# Fitting a helical minibinder to a Sulfolobales CoA-binding protein

The site on this CoA-binding domain-containing protein from Sulfolobales poses a mixed chemical problem. Aliphatic side chains and a tyrosine lie among lysine, arginine and glutamate residues, next to glycine-containing loops that expose their backbone. A binder has to cover the nonpolar surface while accommodating the charges and backbone groups around it.

The target sequence is: MSSEDELIKYILENYKNIATIGFSKDPSKPAHQVPKFLISKGYNVYPVNPSADEILGRKSYKSLLEIPDKIDVVEVFRPSSEVPKIVDEVLERVKQKGDVKVIWLQEGIRNDEAAEKARKAGLIVIQDRCMYKEYMKKIGRVENPPPVSKIE

The starting minibinder, 88 residues long, is: SEEERRRRARMRAIYIIVLQILEQLKEEAEQNGSGLTAEEISDLIRRFRRGRGNREAYRRIIRQLMRRYPNQPVLQARLRQFLRELDQ

Structure prediction before any mutation:
């Protein structure tokens, strides 16, 4: 198991408070389906979506900085071009509140320069990995999980 | 035991993450020449690896980083988190 795979397993086992930037209201999208899956597994998920007041019965925050609760993981469902601004927001939150340990960029989302900046500050950065698929592989022990759209 | 397994997993995660911080600081020192020199950071890496699995060795390296980077508030916050985790 690689060092990244070991960190991924550790994150999923030990960090339960997740802020999801780009949490979609559209139930057909992975940006809705993956955080819904995480909720079903006992994670405390906080939507961050300025276009919504509420998603899945949970208050939707306009920004990461507005969440009063402790956050361990920032899950990102936003384009790669937005990641630098998201990293800066995470670093500001760490400075203000002393929380957040992980930035998790979902499948198809990568920005190596921004990731390097966050890692230098002591954060774990996971890029281009689906939290649902990693949970199924590392916690659920399912090597080839079905698409998240088929979980009901 | 389950407690023993959890403690080992925590120590391994701290090792991986702190080593990543040290490698990133070394790369920055090579490019920009700010802070500790790349040679000084290489020495910290060697000492950290030598102390793998030893909580006091980890604390010593973490405290050294806190002293040598006093004006990096985000890094300071994360280093304080590691010290708290080592006490668990």
């Amino acid at each position: 198991m690689s060092s990244e795979d070991e960190l991924i397993k550790y994150i999923l086992e030990n960090y339960k408070n997740i802020a999801t930037i780009g949490f979609s209201k559209d139930p057909s999208k992975p940006a809705h389906q993956v955080p819904k899956f995480l909720i079903s597994k006992g994670y405390n998920v906080y939507p961050v979506n300025p276009s919504a007041d509420e998603i899945l019965g949970r208050k939707s925050y306009k920004s990461l900085l507005e969440i009063p609760d402790k956050i361990d993981v920032v899950e990102v469902f936003r384009p790669s071009s937005e990641v630098p601004k998201i990293v800066d927001e995470v670093l500001e939150r760490v400075k203000q509140k002393g929380d957040v340990k992980v930035i998790w960029l979902q499948e198809g989302i990568r920005n190596d320069e921004a990731a390097e900046k966050a890692r230098k500050a002591g954060l774990i950065v996971i890029q281009d990995r689906c939290m649902y698929k990693e949970y199924m592989k590392k916690i659920g022990r399912v090597e080839n999980p079905p698409p998240v759209s088929k979980i009901e | 035991s389950e407690e023993e397994r959890r403690r080992r997993a925590r120590m391994r995660a701290i090792y991986i993450i702190v080593l990543q911080i040290l490698e990133q600081l070394k790369e920055e020192a090579e490019q920009n020449g700010s802070g500790l020199t790349a040679e000084e950071i290489s020495d910290l890496i060697r000492r950290f690896r030598r102390g793998r699995g030893n909580r006091e060795a980890y604390r010593r390296i973490i405290r050294q980083l806190m002293r040598r980077y006093p004006n990096q508030p985000v890094l300071q916050a994360r280093l304080r988190q590691f010290l708290r985790e080592l006490d668990q």

All structures and outcomes here are computed, and none has been tested by experiment.

The binder meets the target with two helices. On helix 1, Ala13, Ile16 and Ile17 lie against the target's Tyr10, Leu7 and Ile124, while Gln24 and Glu28 reach its Lys120. On helix 4, Val74 rests on the target's Leu91, Val94 and Ala121, and Arg78 and Gln81 hydrogen-bond to target loops. Every substitution is in the binder, and each variant is compared with the reference, the best design up to that point.

## p.Glu85Val

The p.Glu85Val variant is expected to be a weaker binder than the starting design. Glu85, on helix 4, only grazes the target's Tyr15 and Lys101, and valine makes no lasting contact. Binder Pro73 also loses its packing against target Lys95. Removing a carboxylate near a lysine may cost some attraction, and β-branched valine suits a helix less well.

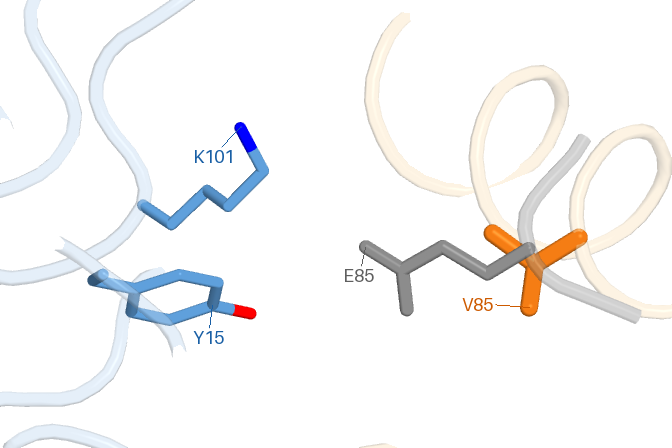
The p.Glu85Val site near target Tyr15 and Lys101, with the old side chain in gray, the new one in orange and target residues in blue. Each close-up shows one of several predicted models, with close polar atoms joined by dashes; the text counts only contacts that most of the models share.

## p.Gln20Leu

Introducing p.Gln20Leu gives a predicted loss. Gln20 on helix 1 brushes the target's Leu7, but leucine in its place finds no stable partner. The added hydrophobicity apparently buys no packing, though so small a contact change does not fully explain the result.

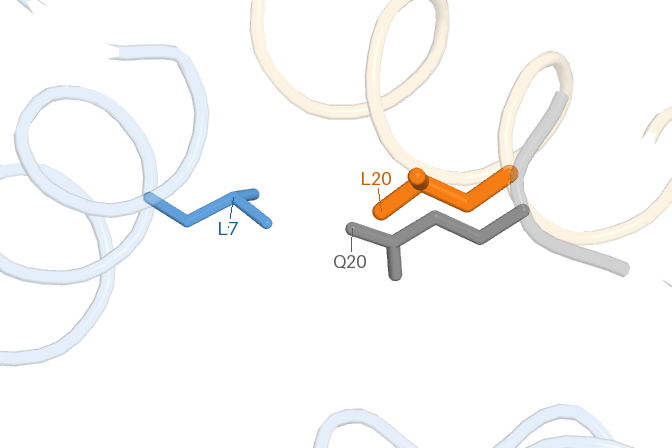
The p.Gln20Leu substitution beside target Leu7.

## p.Arg78Tyr

In silico, p.Arg78Tyr underperforms by a wide margin. Arg78 on helix 4 lies against the target's Lys101 and Gly122 and hydrogen-bonds to the Gly122 backbone. With tyrosine, the binder has no reliably predicted placement. A rigid ring probably cannot reproduce the reach and hydrogen-bond geometry of arginine's flexible chain and guanidinium group.

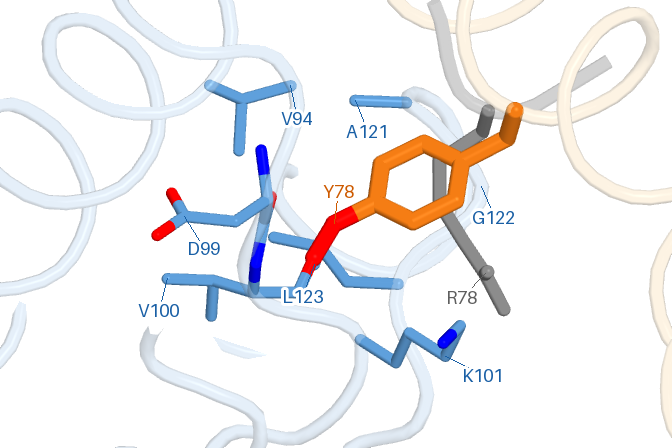
The p.Arg78Tyr substitution among target residues including Val94, Lys101, Gly122 and Leu123.

## p.Leu75Ile

The p.Leu75Ile substitution is computed to be strongly unfavorable. Leu75 on helix 4 has only a glancing contact with target Ala121, yet its isomer leaves the binding mode uncertain. That contact hardly accounts for the effect. Branching at the β-carbon may disturb helix 4 or its fit against the rest of the binder.

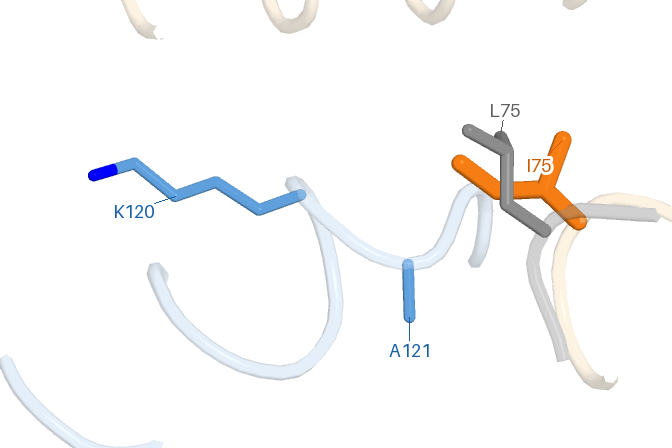
The p.Leu75Ile substitution near target Lys120 and Ala121.

## p.Gln72Met

With p.Gln72Met, predicted binding is essentially unchanged. Gln72 sits in the loop before helix 4, without a persistent target contact. Methionine just reaches the target's Lys120, while binder Arg12 stops packing against target Glu6. Neither change seems to matter much, and the substitution is not kept.

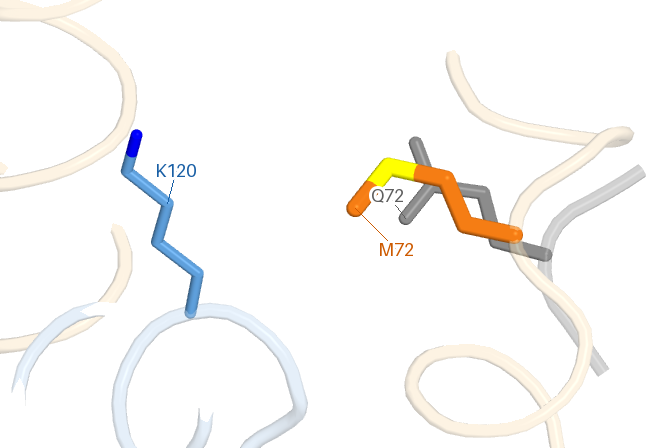
The p.Gln72Met substitution near target Lys120.

## p.Arg84Phe

The p.Arg84Phe variant performs about as well as the reference in silico. Arg84 on helix 4 skims target Gly98, and phenylalanine settles on nothing. The position appears too peripheral for either a charge or a ring to contribute, so arginine stays.

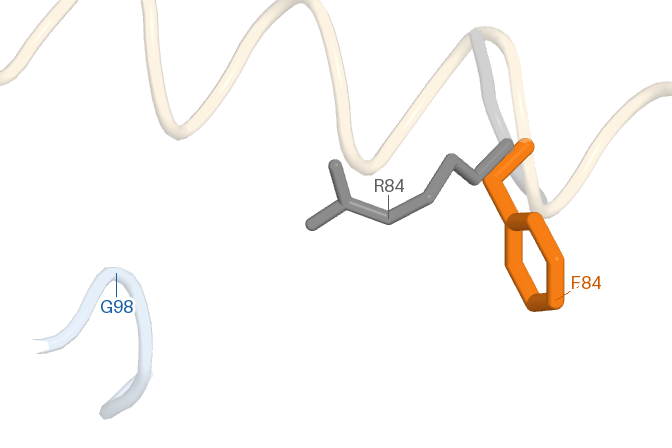
The p.Arg84Phe substitution near target Gly98.

## p.Gln24Trp

A predicted loss follows from p.Gln24Trp. Gln24 on helix 1 packs against the target's Arg119 and Lys120. Tryptophan keeps Lys120 but exchanges Arg119 for Glu116. This charged stretch of target helix may suit a slim, neutral, polar side chain better than a bulky indole, and the Arg119 contact may be part of the reason.

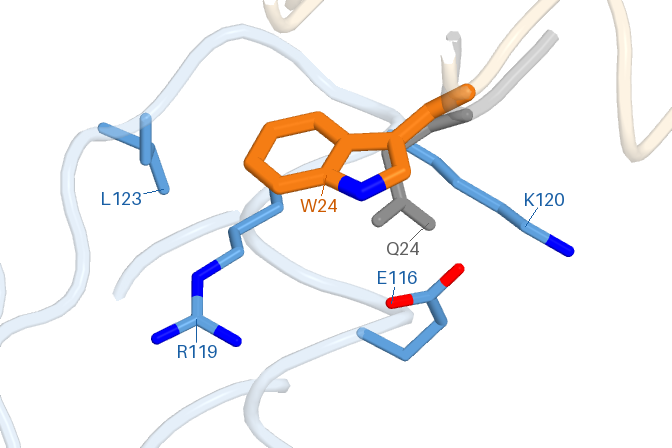
The p.Gln24Trp substitution with target Glu116, Arg119, Lys120 and Leu123.

## p.Ile21Ala

The p.Ile21Ala variant is expected to be a stronger binder and becomes the reference. Ile21 on helix 1 presses on target Gly122, whereas alanine only lightly meets Arg119, Lys120 and Gly122.

The new packing appears elsewhere along the helix: binder Ala9 against target Tyr10, Ile17 against Gly122, and Gln24 against Glu116. This suggests that isoleucine holds helix 1 slightly off the target, and that a methyl group lets it settle. A residue can be in contact and still be too large for its place.

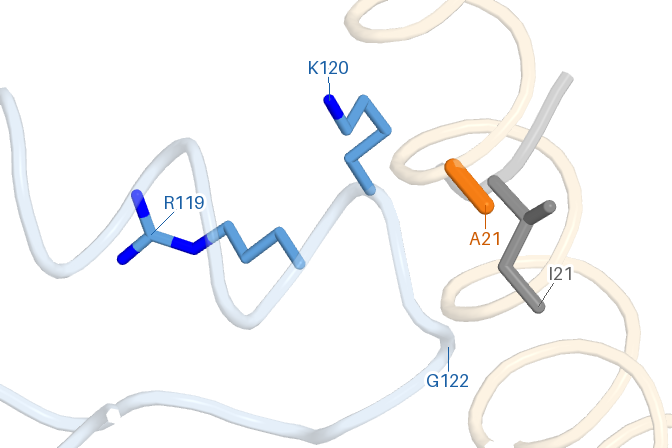
The p.Ile21Ala substitution facing target Arg119, Lys120 and Gly122.

## p.Leu25Asp

Added to the Ala21 reference, p.Leu25Asp produces a large predicted loss. Leu25 on helix 1 packs against target Lys120, and with aspartate no dependable complex emerges. Although an acid near lysine looks attractive, leucine probably uses the lysine's hydrocarbon stem. Aspartate offers little nonpolar surface, is costly to bury and is a poor helix former.

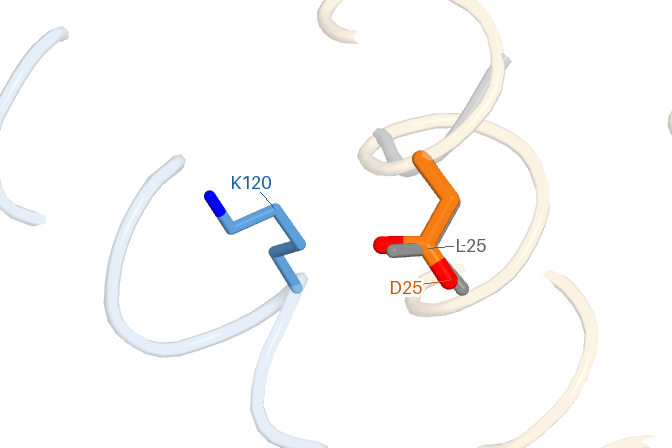
The p.Leu25Asp variant laid onto the earlier design's pose, beside target Lys120.

## p.Gln24Lys

The p.Gln24Lys variant underperforms the reference in silico. Gln24 now touches the target's Glu116, Arg119 and Lys120. Lysine forms a salt bridge with Glu116 and still packs on Lys120, but it gives up Arg119, and binder Ile17 parts from target Gly122.

Both lysine and tryptophan therefore lack the Arg119 contact, which supports a role for it. Lysine also puts a positive charge near basic target residues, which may offset its salt bridge.

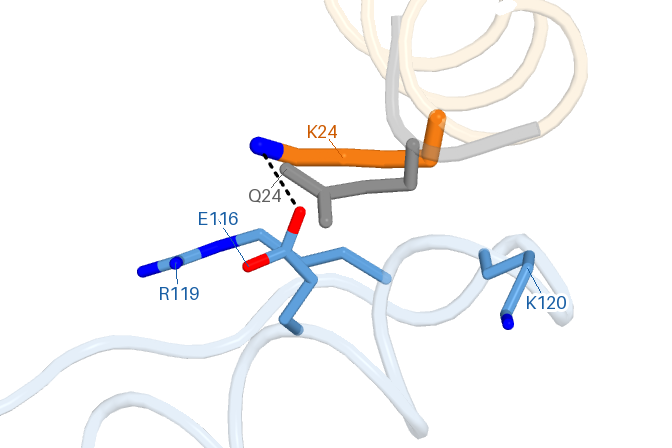
The p.Gln24Lys substitution with target Glu116, Arg119 and Lys120.

## p.Arg78Gln

Computed binding falls sharply with p.Arg78Gln. In the reference, Arg78 lies along the target's Lys101, Gly122 and Leu123 and retains its hydrogen bond to the Gly122 backbone. The glutamine variant cannot be placed on the target with confidence. Glutamine can donate hydrogen bonds but is shorter and uncharged, so this result and the tyrosine one point to a need for arginine's combination of length and end group.

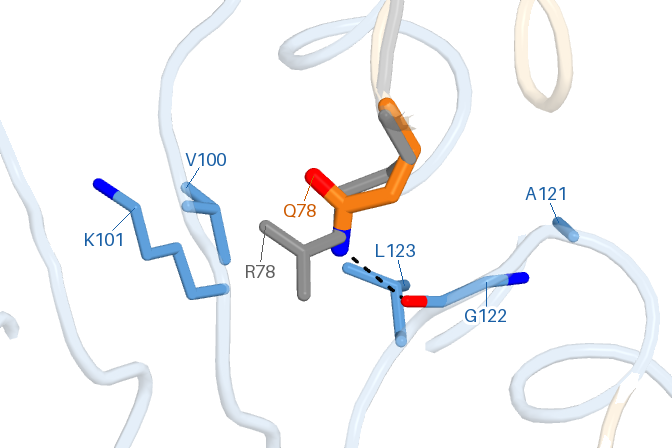
The p.Arg78Gln substitution among target residues including Lys101, Gly122 and Leu123.

## p.Glu28Asp

The p.Glu28Asp substitution is computed to be neutral. At this helix 1 position, either acid packs against target Lys120 and forms a salt bridge with it, perhaps because the flexible lysine accommodates the shorter chain. Binder Ile17 again loses target Gly122, so that loss alone is unlikely to explain the p.Gln24Lys result. Glu28 is retained.

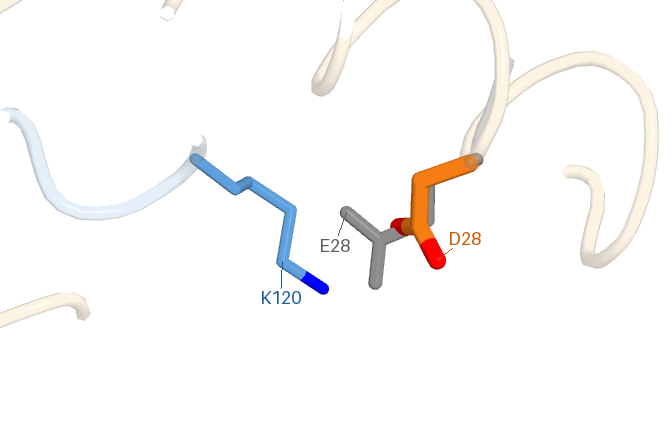
The p.Glu28Asp substitution beside target Lys120.

## p.Ala77Ile

The p.Ala77Ile variant brings a large predicted gain and becomes the reference, with Ala21 carried forward. Ala77 on helix 4 scarcely reaches target Val94, while isoleucine packs against it. The larger side chain plausibly fills spare room and extends the hydrophobic patch made by binder Val74.

The gain comes even though binder Arg78 now sits close to the like charge of target Lys101, and binder Gln81 loses a hydrogen bond to the target's Asp99 backbone. Better nonpolar packing seems to outweigh both.

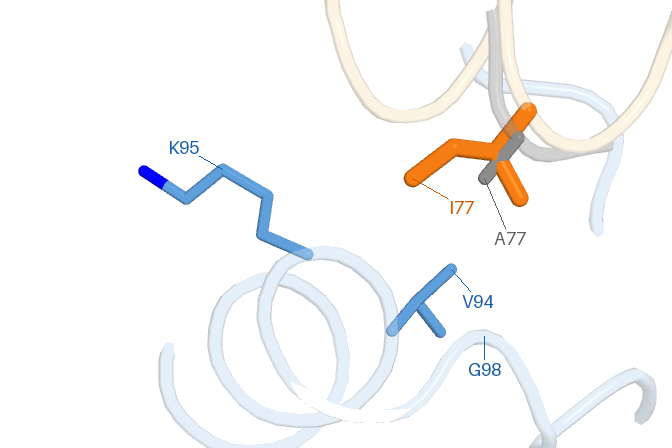
The p.Ala77Ile substitution with target Val94, Lys95 and Gly98.

## p.Glu39Ala

Against the new reference, p.Glu39Ala makes no appreciable computed difference. Position 39 lies on helix 2, away from the interface, and neither side chain engages the target. The substitution is not adopted.

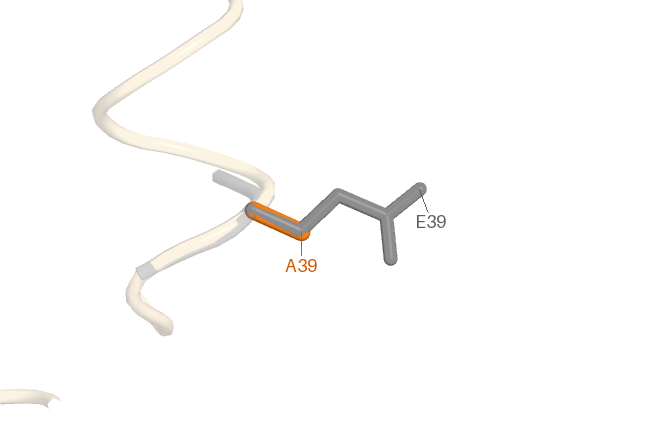
The p.Glu39Ala substitution, with no target residue close enough to be drawn.

## p.Arg12Val

The p.Arg12Val variant is expected to bind about as well as the reference. Arg12 on helix 1 packs against target Glu6 and forms a salt bridge with it, whereas valine makes only marginal contact. The ion pair may be worth little because water competes for both charges at the edge of the interface. Arg12 remains.

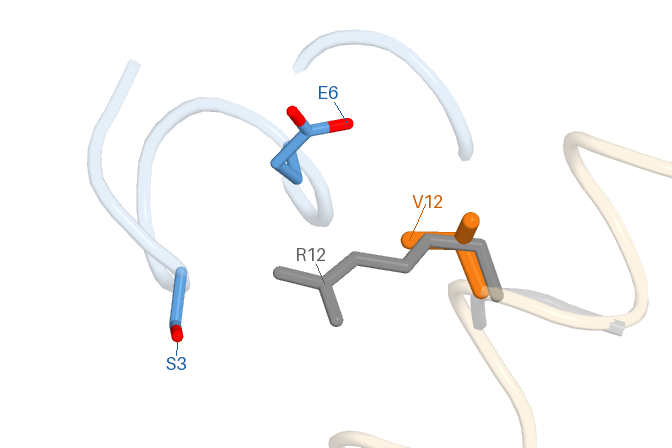
The p.Arg12Val substitution near target Ser3 and Glu6.

## p.Glu28Ala

In silico, p.Glu28Ala is on a par with the reference and is not carried forward. Alanine gives up the salt bridge to target Lys120 and keeps only a faint contact. Since glutamate, aspartate and alanine are all tolerated, charge pairing at position 28 appears dispensable.

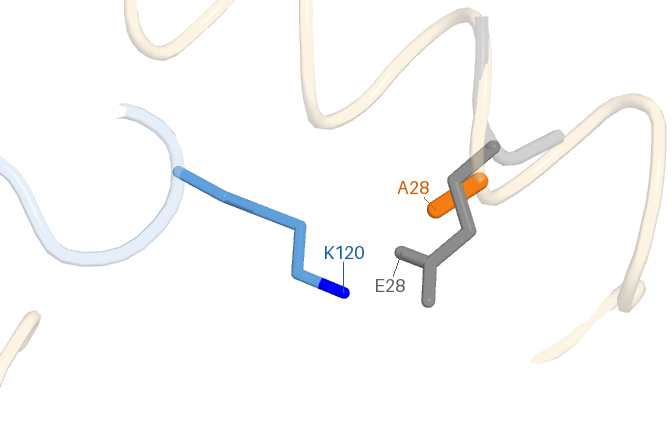
The p.Glu28Ala substitution beside target Lys120.

## The resulting design

The best design overall is p.Ile21Ala + p.Ala77Ile. Its interface is modelled with confidence, and it is expected to be a much stronger binder than the starting design.

Its sequence is: SEEERRRRARMRAIYIIVLQALEQLKEEAEQNGSGLTAEEISDLIRRFRRGRGNREAYRRIIRQLMRRYPNQPVLQIRLRQFLRELDQ

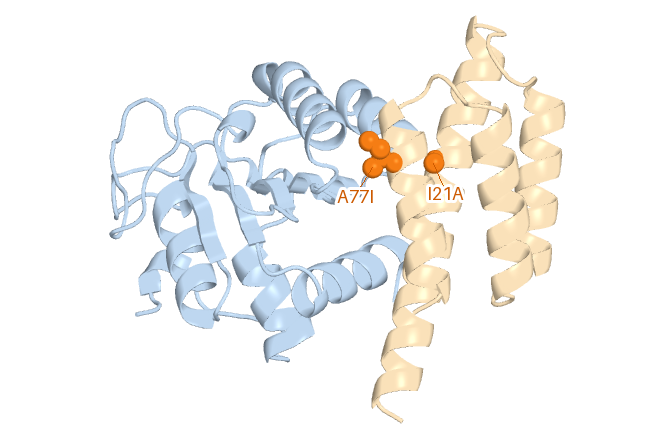
The whole final complex, with the target in pale blue, the binder in pale orange and the side chains that differ from the start as orange spheres.

## What the predictions favor at this site

On binder helix 4, the predictions favor a substantial aliphatic side chain at position 77, such as isoleucine, against target Val94. They favor leucine at 75, beside target Ala121, and arginine at 78 to reach the backbone of target Gly122. Binder Val74 completes the modelled nonpolar patch and Gln81 bonds to the backbone of target Gly98, though neither is varied here.

On helix 1, they favor a small residue at 21, neutral glutamine at 24 facing the target's Glu116, Arg119 and Lys120, and nonpolar leucine at 25 against Lys120. Binder Ala9, Ala13, Ile16 and Ile17, also unvaried, cover the target's Tyr10, Leu7 and Ile124. The salt bridges from binder positions 12 and 28 appear individually optional, and positions 39, 72 and 84 tolerate the substitutions tried.

The computed results argue most strongly against tyrosine or glutamine at 78, isoleucine at 75 and aspartate at 25. They also disfavor bulk at 21, tryptophan or lysine at 24, and the hydrophobic replacements at 20 and 85 that find nothing to pack against. Here, matching side-chain size to the available space is predicted to help more than adding an ion pair.